The target is a transcription regulator PadR N-terminal domain-containing protein from Actinomycetes.

Target sequence: MAGMADPAPRDTAVPLNPTAASPLNPTAASLLGFLHRGPQSGWDLTVTAQECIGGFWTVTRSQVYRELAGLARSGAVRELPTEARDRKPYELTDAGRDAFARWIADLPGPEVIRHPLLLFLSFGEHVPEPRLTEAIEQHRAAHRDDLARYRASAEHVTDPYAAATLDFGIAYEEMVLAWLDRLPW

Starting nanobody (VHH) sequence: DVQLVESGGGLVQPGGSLRLSCAASGRTSSIDEMGWFRQAPGKEREFIGAIMVKLGITYYALSEYGRFTISRDNSKNTLYLQMNSLRPEDTAVYYCAADEPSDDDPTGEYTYWGQGTLVTVSS

Folding the sequences together gives this model.
Amino acid sequence: MAGMADPAPRDTAVPLNPTAASPLNPTAASLLGFLHRGPQSGWDLTVTAQECIGGFWTVTRSQVYRELAGLARSGAVRELPTEARDRKPYELTDAGRDAFARWIADLPGPEVIRHPLLLFLSFGEHVPEPRLTEAIEQHRAAHRDDLARYRASAEHVTDPYAAATLDFGIAYEEMVLAWLDRLPW
Amino acid sequence: DVQLVESGGGLVQPGGSLRLSCAASGRTSSIDEMGWFRQAPGKEREFIGAIMVKLGITYYALSEYGRFTISRDNSKNTLYLQMNSLRPEDTAVYYCAADEPSDDDPTGEYTYWGQGTLVTVSS
């Protein structure tokens, strides 16, 4: 039986590049990506992240601020003076551009999917009928709400790449709702 | 200068539902984000989710998939947390928080906090 889904972390004895000792995680990489358009404050980046990737990548404000601070420490971004405005914008450095370019050059790996309702249903013979119906209705309501939000967003999307990820979200929610409607419970 | 008052907590049985309210008053026009947190006895405070007030965008910590919904009534400056399918491990003090995010604050911590409302889930 396949006992491992992911490889264990490897112990590396010596960092090869101290300024890049930590791998660029997807949230940090996304911030570097957004900064290609020009300087943005931590709040602006939080808003941008939620609008652009929040539907499929979990991002919180504290994560954005933490990652931004780390990027500043590693030299991937630079704080700009606040004298010009009330904000403290960050701008992408050459090191940050290089780090993003390296990150985006790799092909994306397979998604890791956890699907709690499917897991729950795999043991459905152990679930009393009222609880099974309740779980299905709870999930239906949540997916219906998600679909409504994605459709509303789609009315305003002009970027073809953003449209493609949003279209995936709509198709996914439509498929899940159709599947839920076919369930006998 | 901003006051937050949570209400709606109480005792509920496992599988039950509860809606928490958070009334905001004072200088609320500068608030850009409001959120819900909880703290179980002996544990650290845990982020549940937030709403970007001006955009209406909500987002959640991963662990609360589908069970909790955040909404806001702009006309009443009231934030809501709808909690469904409650479990004993949801027992905690629930806090409303509000913030005018500042680029000066590298922690991203919320500025204004309510006193909390206790939710107990037990049979």

All structures and outcomes here are computed predictions, not measurements.

## Mutant 1: Y110R

After Y110R, the binder shows a large predicted loss in affinity relative to the starting design. Tyr110, in the binder's CDR3, only grazes target Arg61, yet with arginine there the binder cannot be placed reliably. A likely cause is the new positive charge beside Arg61, which pairs with binder Glu33 and Asp99.

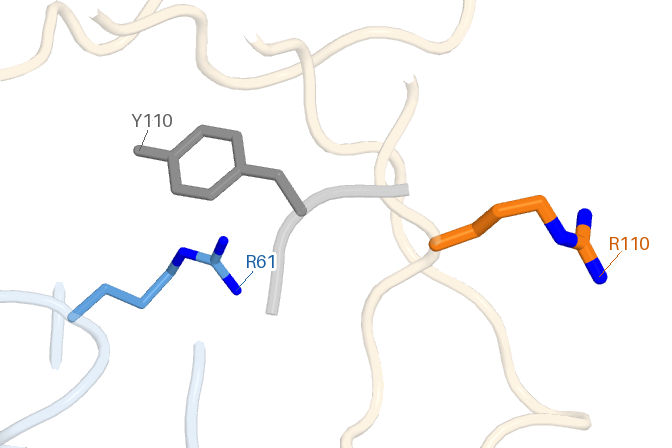
Y110R overlaid on the earlier pose, with the old side chain in gray, the new one in orange and target Arg61 in blue. Each close-up shows one of several predicted models, with close polar atoms joined by dashes; only those that persist from model to model count as bonds in the text.

## Mutant 2: P101V

Put simply, P101V is predicted to make the binder stick more tightly. At this CDR3 position, proline and valine both rest against target Trp43 and Arg61, so the contacts alone do not explain the gain. Valine may free the loop backbone while keeping a small nonpolar surface. This mutant becomes the running best.

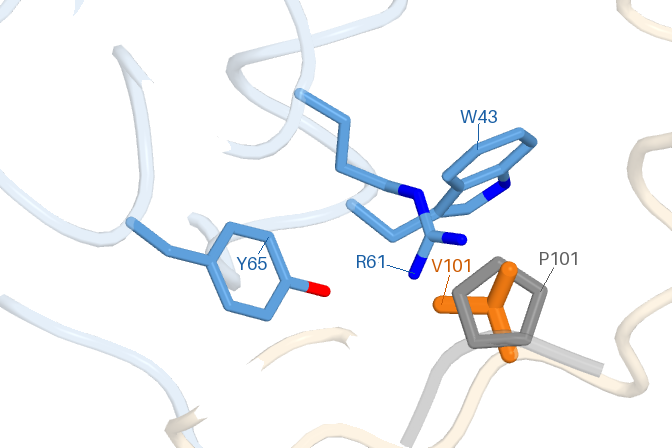
P101V with target Trp43, Arg61 and Tyr65.

## Mutant 3: D99E+V101A

In modelled binding, D99E+V101A is severely impaired. In the running best's CDR3, Asp99 forms a salt bridge with target Arg61, and Val101 lies against target Trp43 and Arg61. The mutant has no convincing bound arrangement. A longer acid might misalign the bridge and alanine might leave a gap, but their effects cannot be separated.

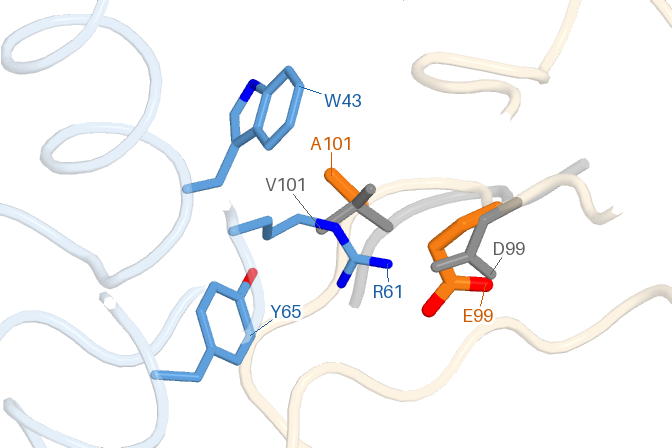
D99E+V101A with target Trp43, Arg61 and Tyr65.

## Mutant 4: D103Q

When D103Q is modelled, the complex is about as stable as before. In the running best, CDR3 Asp103 hydrogen-bonds to target Ser41, Tyr65 and the Lys88 backbone, and lies against Arg87 and Lys88. Glutamine only skims the target loop from Arg85 to Lys88, and binder Glu33 loses its packing against target Arg61. The aspartate's hydrogen bonds apparently add little net benefit. The change is not kept.

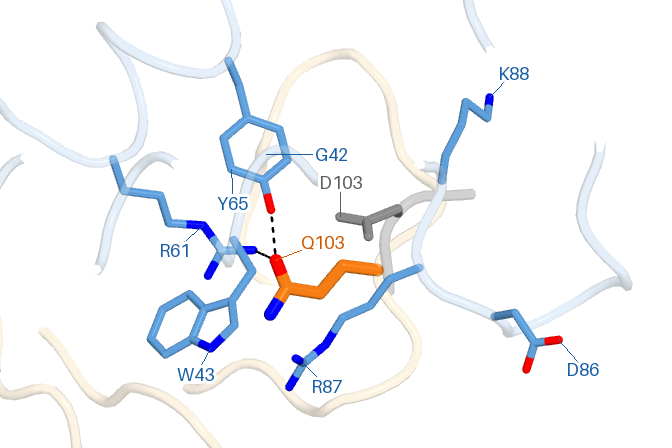
D103Q with nearby target residues, including Tyr65, Asp86, Arg87 and Lys88.

## Mutant 5: D104E

When you put D104E into the binder, predicted affinity holds. CDR3 Asp104 sits near the similarly charged target Asp86. Glutamate reaches far enough to touch Asp86 but leaves the charges mismatched, which may be why nothing is gained. Binder Asn84 also picks up a contact with target Gln138. The running best keeps Asp104.

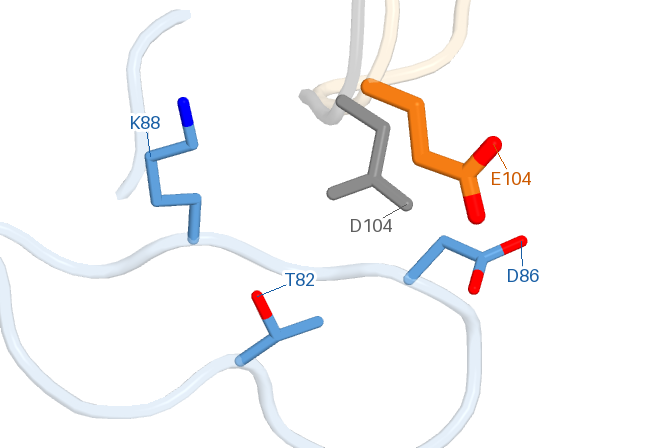
D104E with target Thr82, Asp86 and Lys88.

## Mutant 6: M52I

M52I is predicted to be affinity-lowering. Met52, in CDR2, lies across target Trp43, Thr46, Val47 and Gln50 on a helix. Isoleucine loses Thr46, suggesting that its shorter, branched side chain covers this patch less well. New salt bridges from binder Asp32 to target Arg85 and Arg87 do not compensate, nor does a backbone hydrogen bond from binder Ser30 to Arg85.

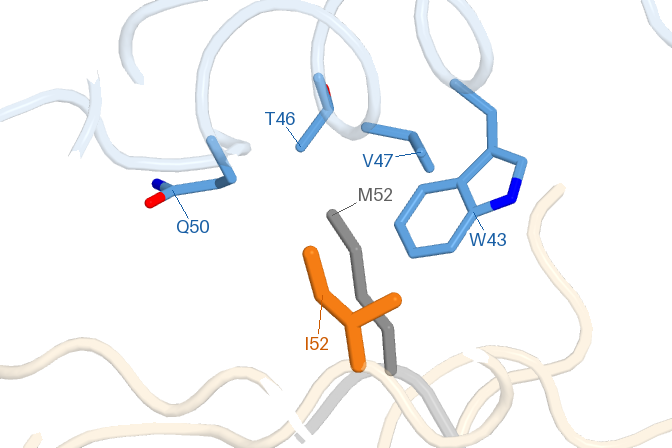
M52I with target Trp43, Thr46, Val47 and Gln50.

## Mutant 7: M52F

After M52F, the binder shows a predicted gain in affinity over the running best. Phenylalanine keeps methionine's contacts with target Trp43, Thr46, Val47 and Gln50, and its broad, rigid ring plausibly fits that surface better.

The surroundings shift too. Binder Asp32 gains a salt bridge to target Arg87, and binder Ile57 meets target Glu51. Binder Glu33 trades packing against target Trp43 and Arg61 for a hydrogen bond to Trp43, while binder Val101 loses touch with Trp43. The running best now carries M52F+P101V.

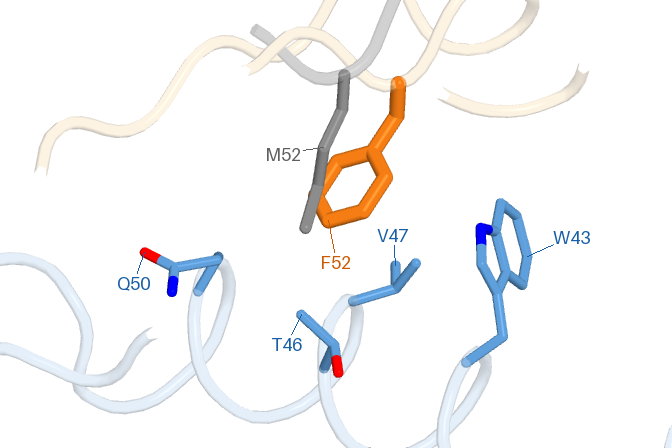
M52F with target Trp43, Thr46, Val47 and Gln50.

## Mutant 8: E33M+S102T

E33M+S102T is expected to make the binder stick far less tightly. Glu33, in CDR1, hydrogen-bonds to target Trp43 and pairs with target Arg61, whereas CDR3 Ser102 only brushes target Arg85. The mutant yields no dependable model of the complex. Methionine cannot replace the salt bridge, making E33M the likelier cause, though neither change is tested alone.

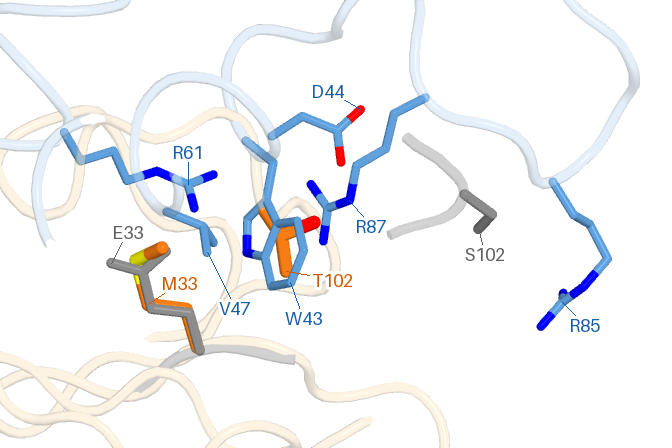
E33M+S102T overlaid on the earlier pose, with target residues including Trp43, Arg61 and Arg85.

## Mutant 9: G108K

Binding-wise, G108K is predicted to be badly impaired. CDR3 Gly108 hydrogen-bonds through its backbone to target Arg61, and with lysine there the binder's placement becomes uncertain. The added side chain may crowd the site or disturb a loop shape that needs glycine. Repulsion from Arg61 could add to the cost.

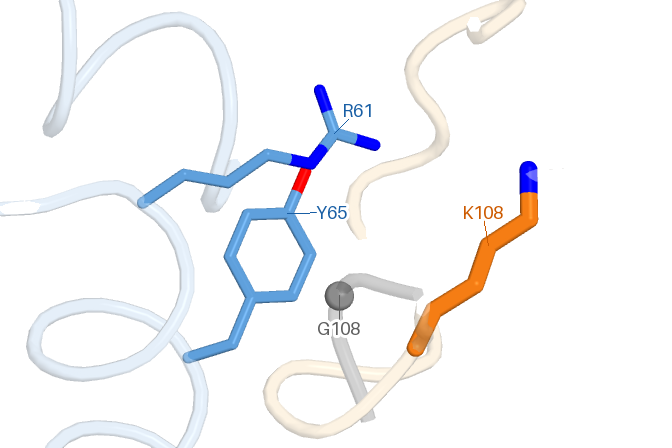
G108K overlaid on the earlier pose, with target Arg61 and Tyr65.

## Mutant 10: V101P+D103N

When V101P+D103N is modelled, the complex is stabilized. In the running best's CDR3, Val101 now leans on target Arg87, and Asp103 has no lasting partner. The restored Pro101 makes a backbone-to-backbone hydrogen bond with Arg87, while Asn103 lightly touches target Arg61 and the stretch from Arg85 to Arg87. Binder Asp104 gives up its packing and salt bridge with Arg87 to rest against Arg85.

Since valine is preferred over proline in mutant 2, either Asn103 supplies this gain or the preference at 101 depends on its surroundings. Neither change is isolated here, and both are carried forward.

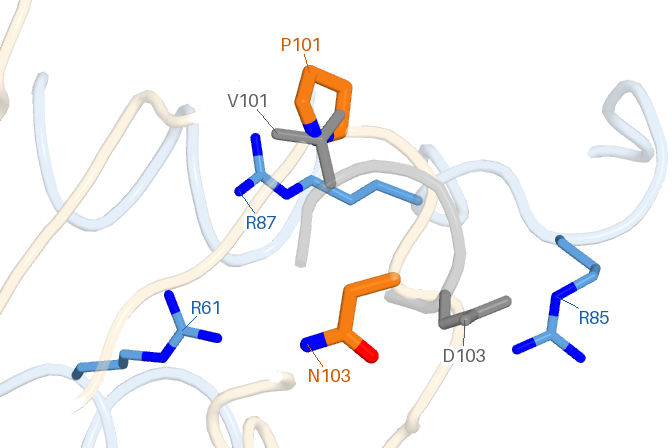
V101P+D103N with target Arg61, Arg85 and Arg87.

## Mutant 11: I57N+D99I

When you put I57N+D99I into the binder, predicted affinity falls sharply. Beforehand, CDR2 Ile57 contacts target Glu51, and CDR3 Asp99 forms salt bridges with target Arg61 and Arg87. Afterwards, no credible binding mode emerges. Removing the negative charge between those arginines is probably costly, although making position 57 polar may also contribute.

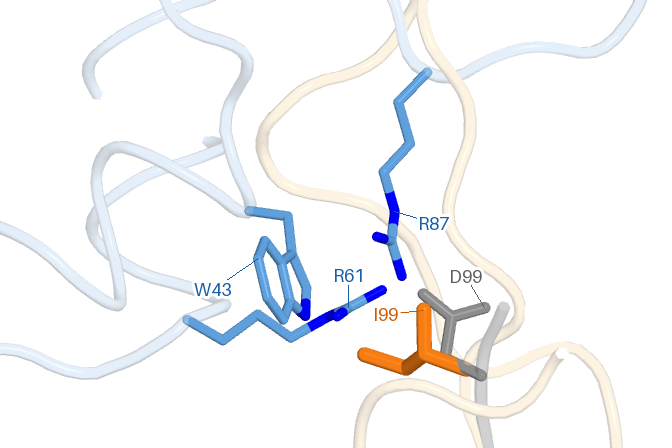
D99I overlaid on the earlier pose, with target Trp43, Arg61 and Arg87.

## Mutant 12: G108W

G108W is computed to be strongly affinity-lowering. With Gly108, the CDR3 backbone hydrogen-bonds to target Arg61; with tryptophan, the complex is poorly defined. Neutral tryptophan fails as lysine does, so limited room or a need for glycine's backbone freedom explains both better than charge.

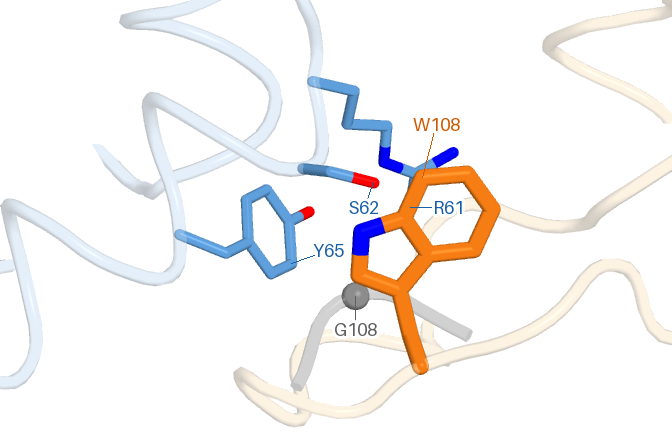
G108W with target Arg61, Ser62 and Tyr65.

## Mutant 13: P106R

After P106R, predicted affinity is roughly level with the running best. CDR3 Pro106 makes only glancing contact with target Tyr65. Arginine reaches target Glu79 and Lys88, forming a salt bridge with the first but bringing like charges together at the second.

Binder Asp99 gains packing against target Arg61, and binder Asn103 engages target Glu83 and the Ala84 backbone. Meanwhile, binder Pro101 loses its hydrogen bond to target Arg87, and binder Asp104 leaves target Arg85. Gains and losses seem to cancel, and Pro106 stays.

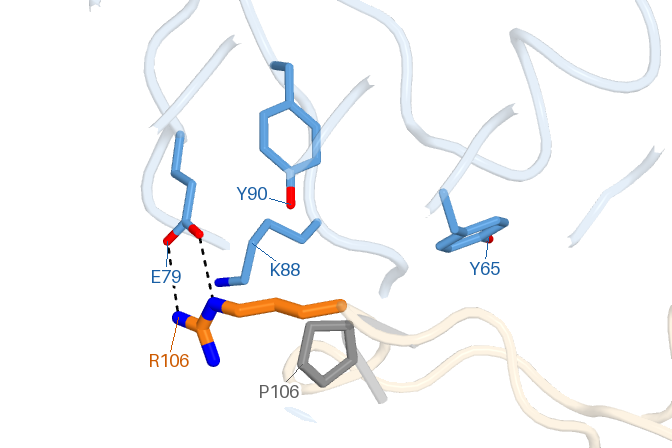
P106R with target Tyr65, Glu79, Lys88 and Tyr90.

## Mutant 14: S102Y

Put simply, S102Y makes the modelled binder stick less tightly. CDR3 Ser102 just skirts target Arg85 and Asp86, whereas tyrosine settles against Arg85. That closer contact does not explain the loss; perhaps the loop accommodates a bulky ring poorly.

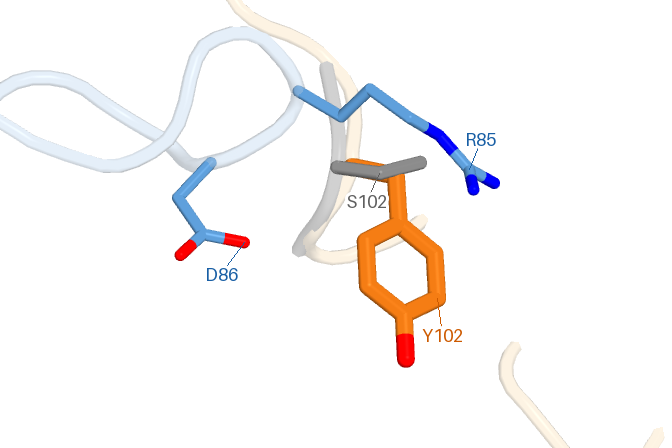
S102Y with target Arg85 and Asp86.

## Mutant 15: L55A+N103S

In predicted binding, L55A+N103S is impaired. CDR2 Leu55 sits against target Val47, and CDR3 Asn103 loosely borders target Arg61 and Arg85 to Arg87. Neither smaller replacement keeps a consistent contact, and binder Asp104 moves from target Arg85 to Lys88. Lost hydrophobic cover on Val47 is a plausible cause, but either change could be responsible.

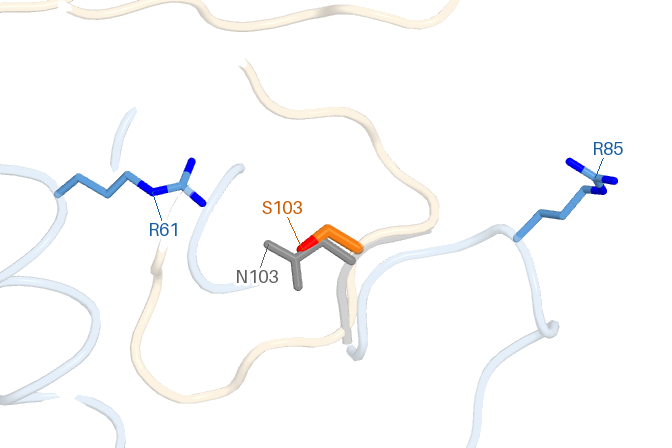
N103S with target Arg61 and Arg85.

## What the target wants

The best design is mutant 10, which differs from the start by M52F+D103N. It is predicted to bind far better than the starting nanobody, and its interface is modelled with confidence.

Final sequence: DVQLVESGGGLVQPGGSLRLSCAASGRTSSIDEMGWFRQAPGKEREFIGAIFVKLGITYYALSEYGRFTISRDNSKNTLYLQMNSLRPEDTAVYYCAADEPSNDDPTGEYTYWGQGTLVTVSS

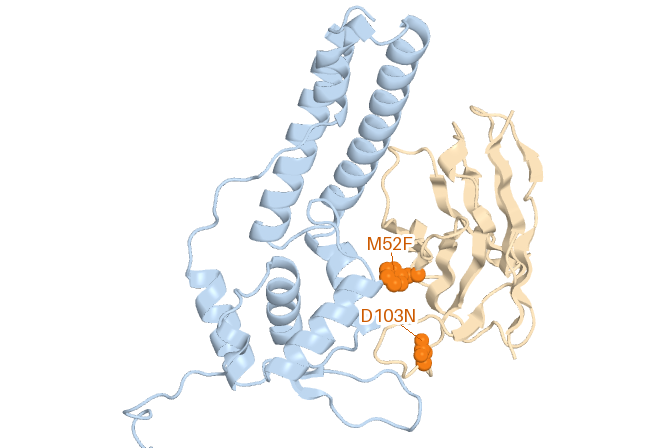
The final complex, with the target in pale blue, the binder in pale orange and the M52F+D103N side chains as orange spheres.

The predictions favor broad hydrophobic cover on the target helix bearing Trp43, Thr46 and Val47. At binder position 52, phenylalanine does better than methionine, and isoleucine does worse. Binder Leu55, Ile57 and Tyr59 extend the cover along that helix, while framework Phe47 meets target Thr60.

They also favor acids facing target Arg61 and Arg87, supplied by binder Asp32, Glu33 and Asp99. Every mutant that alters Glu33 or Asp99 fares far worse, though each carries a second change. Near Arg61, the binder does best keeping glycine at 108 and tyrosine at 110; avoid large side chains at the first and arginine at the second.

The middle of CDR3 is more forgiving. The models accept proline or valine at 101 depending on context, aspartate or a neutral amide at 103, either acid at 104, and proline or arginine at 106, but they disfavor tyrosine at 102. Extra contacts from this stretch do not by themselves raise predicted affinity.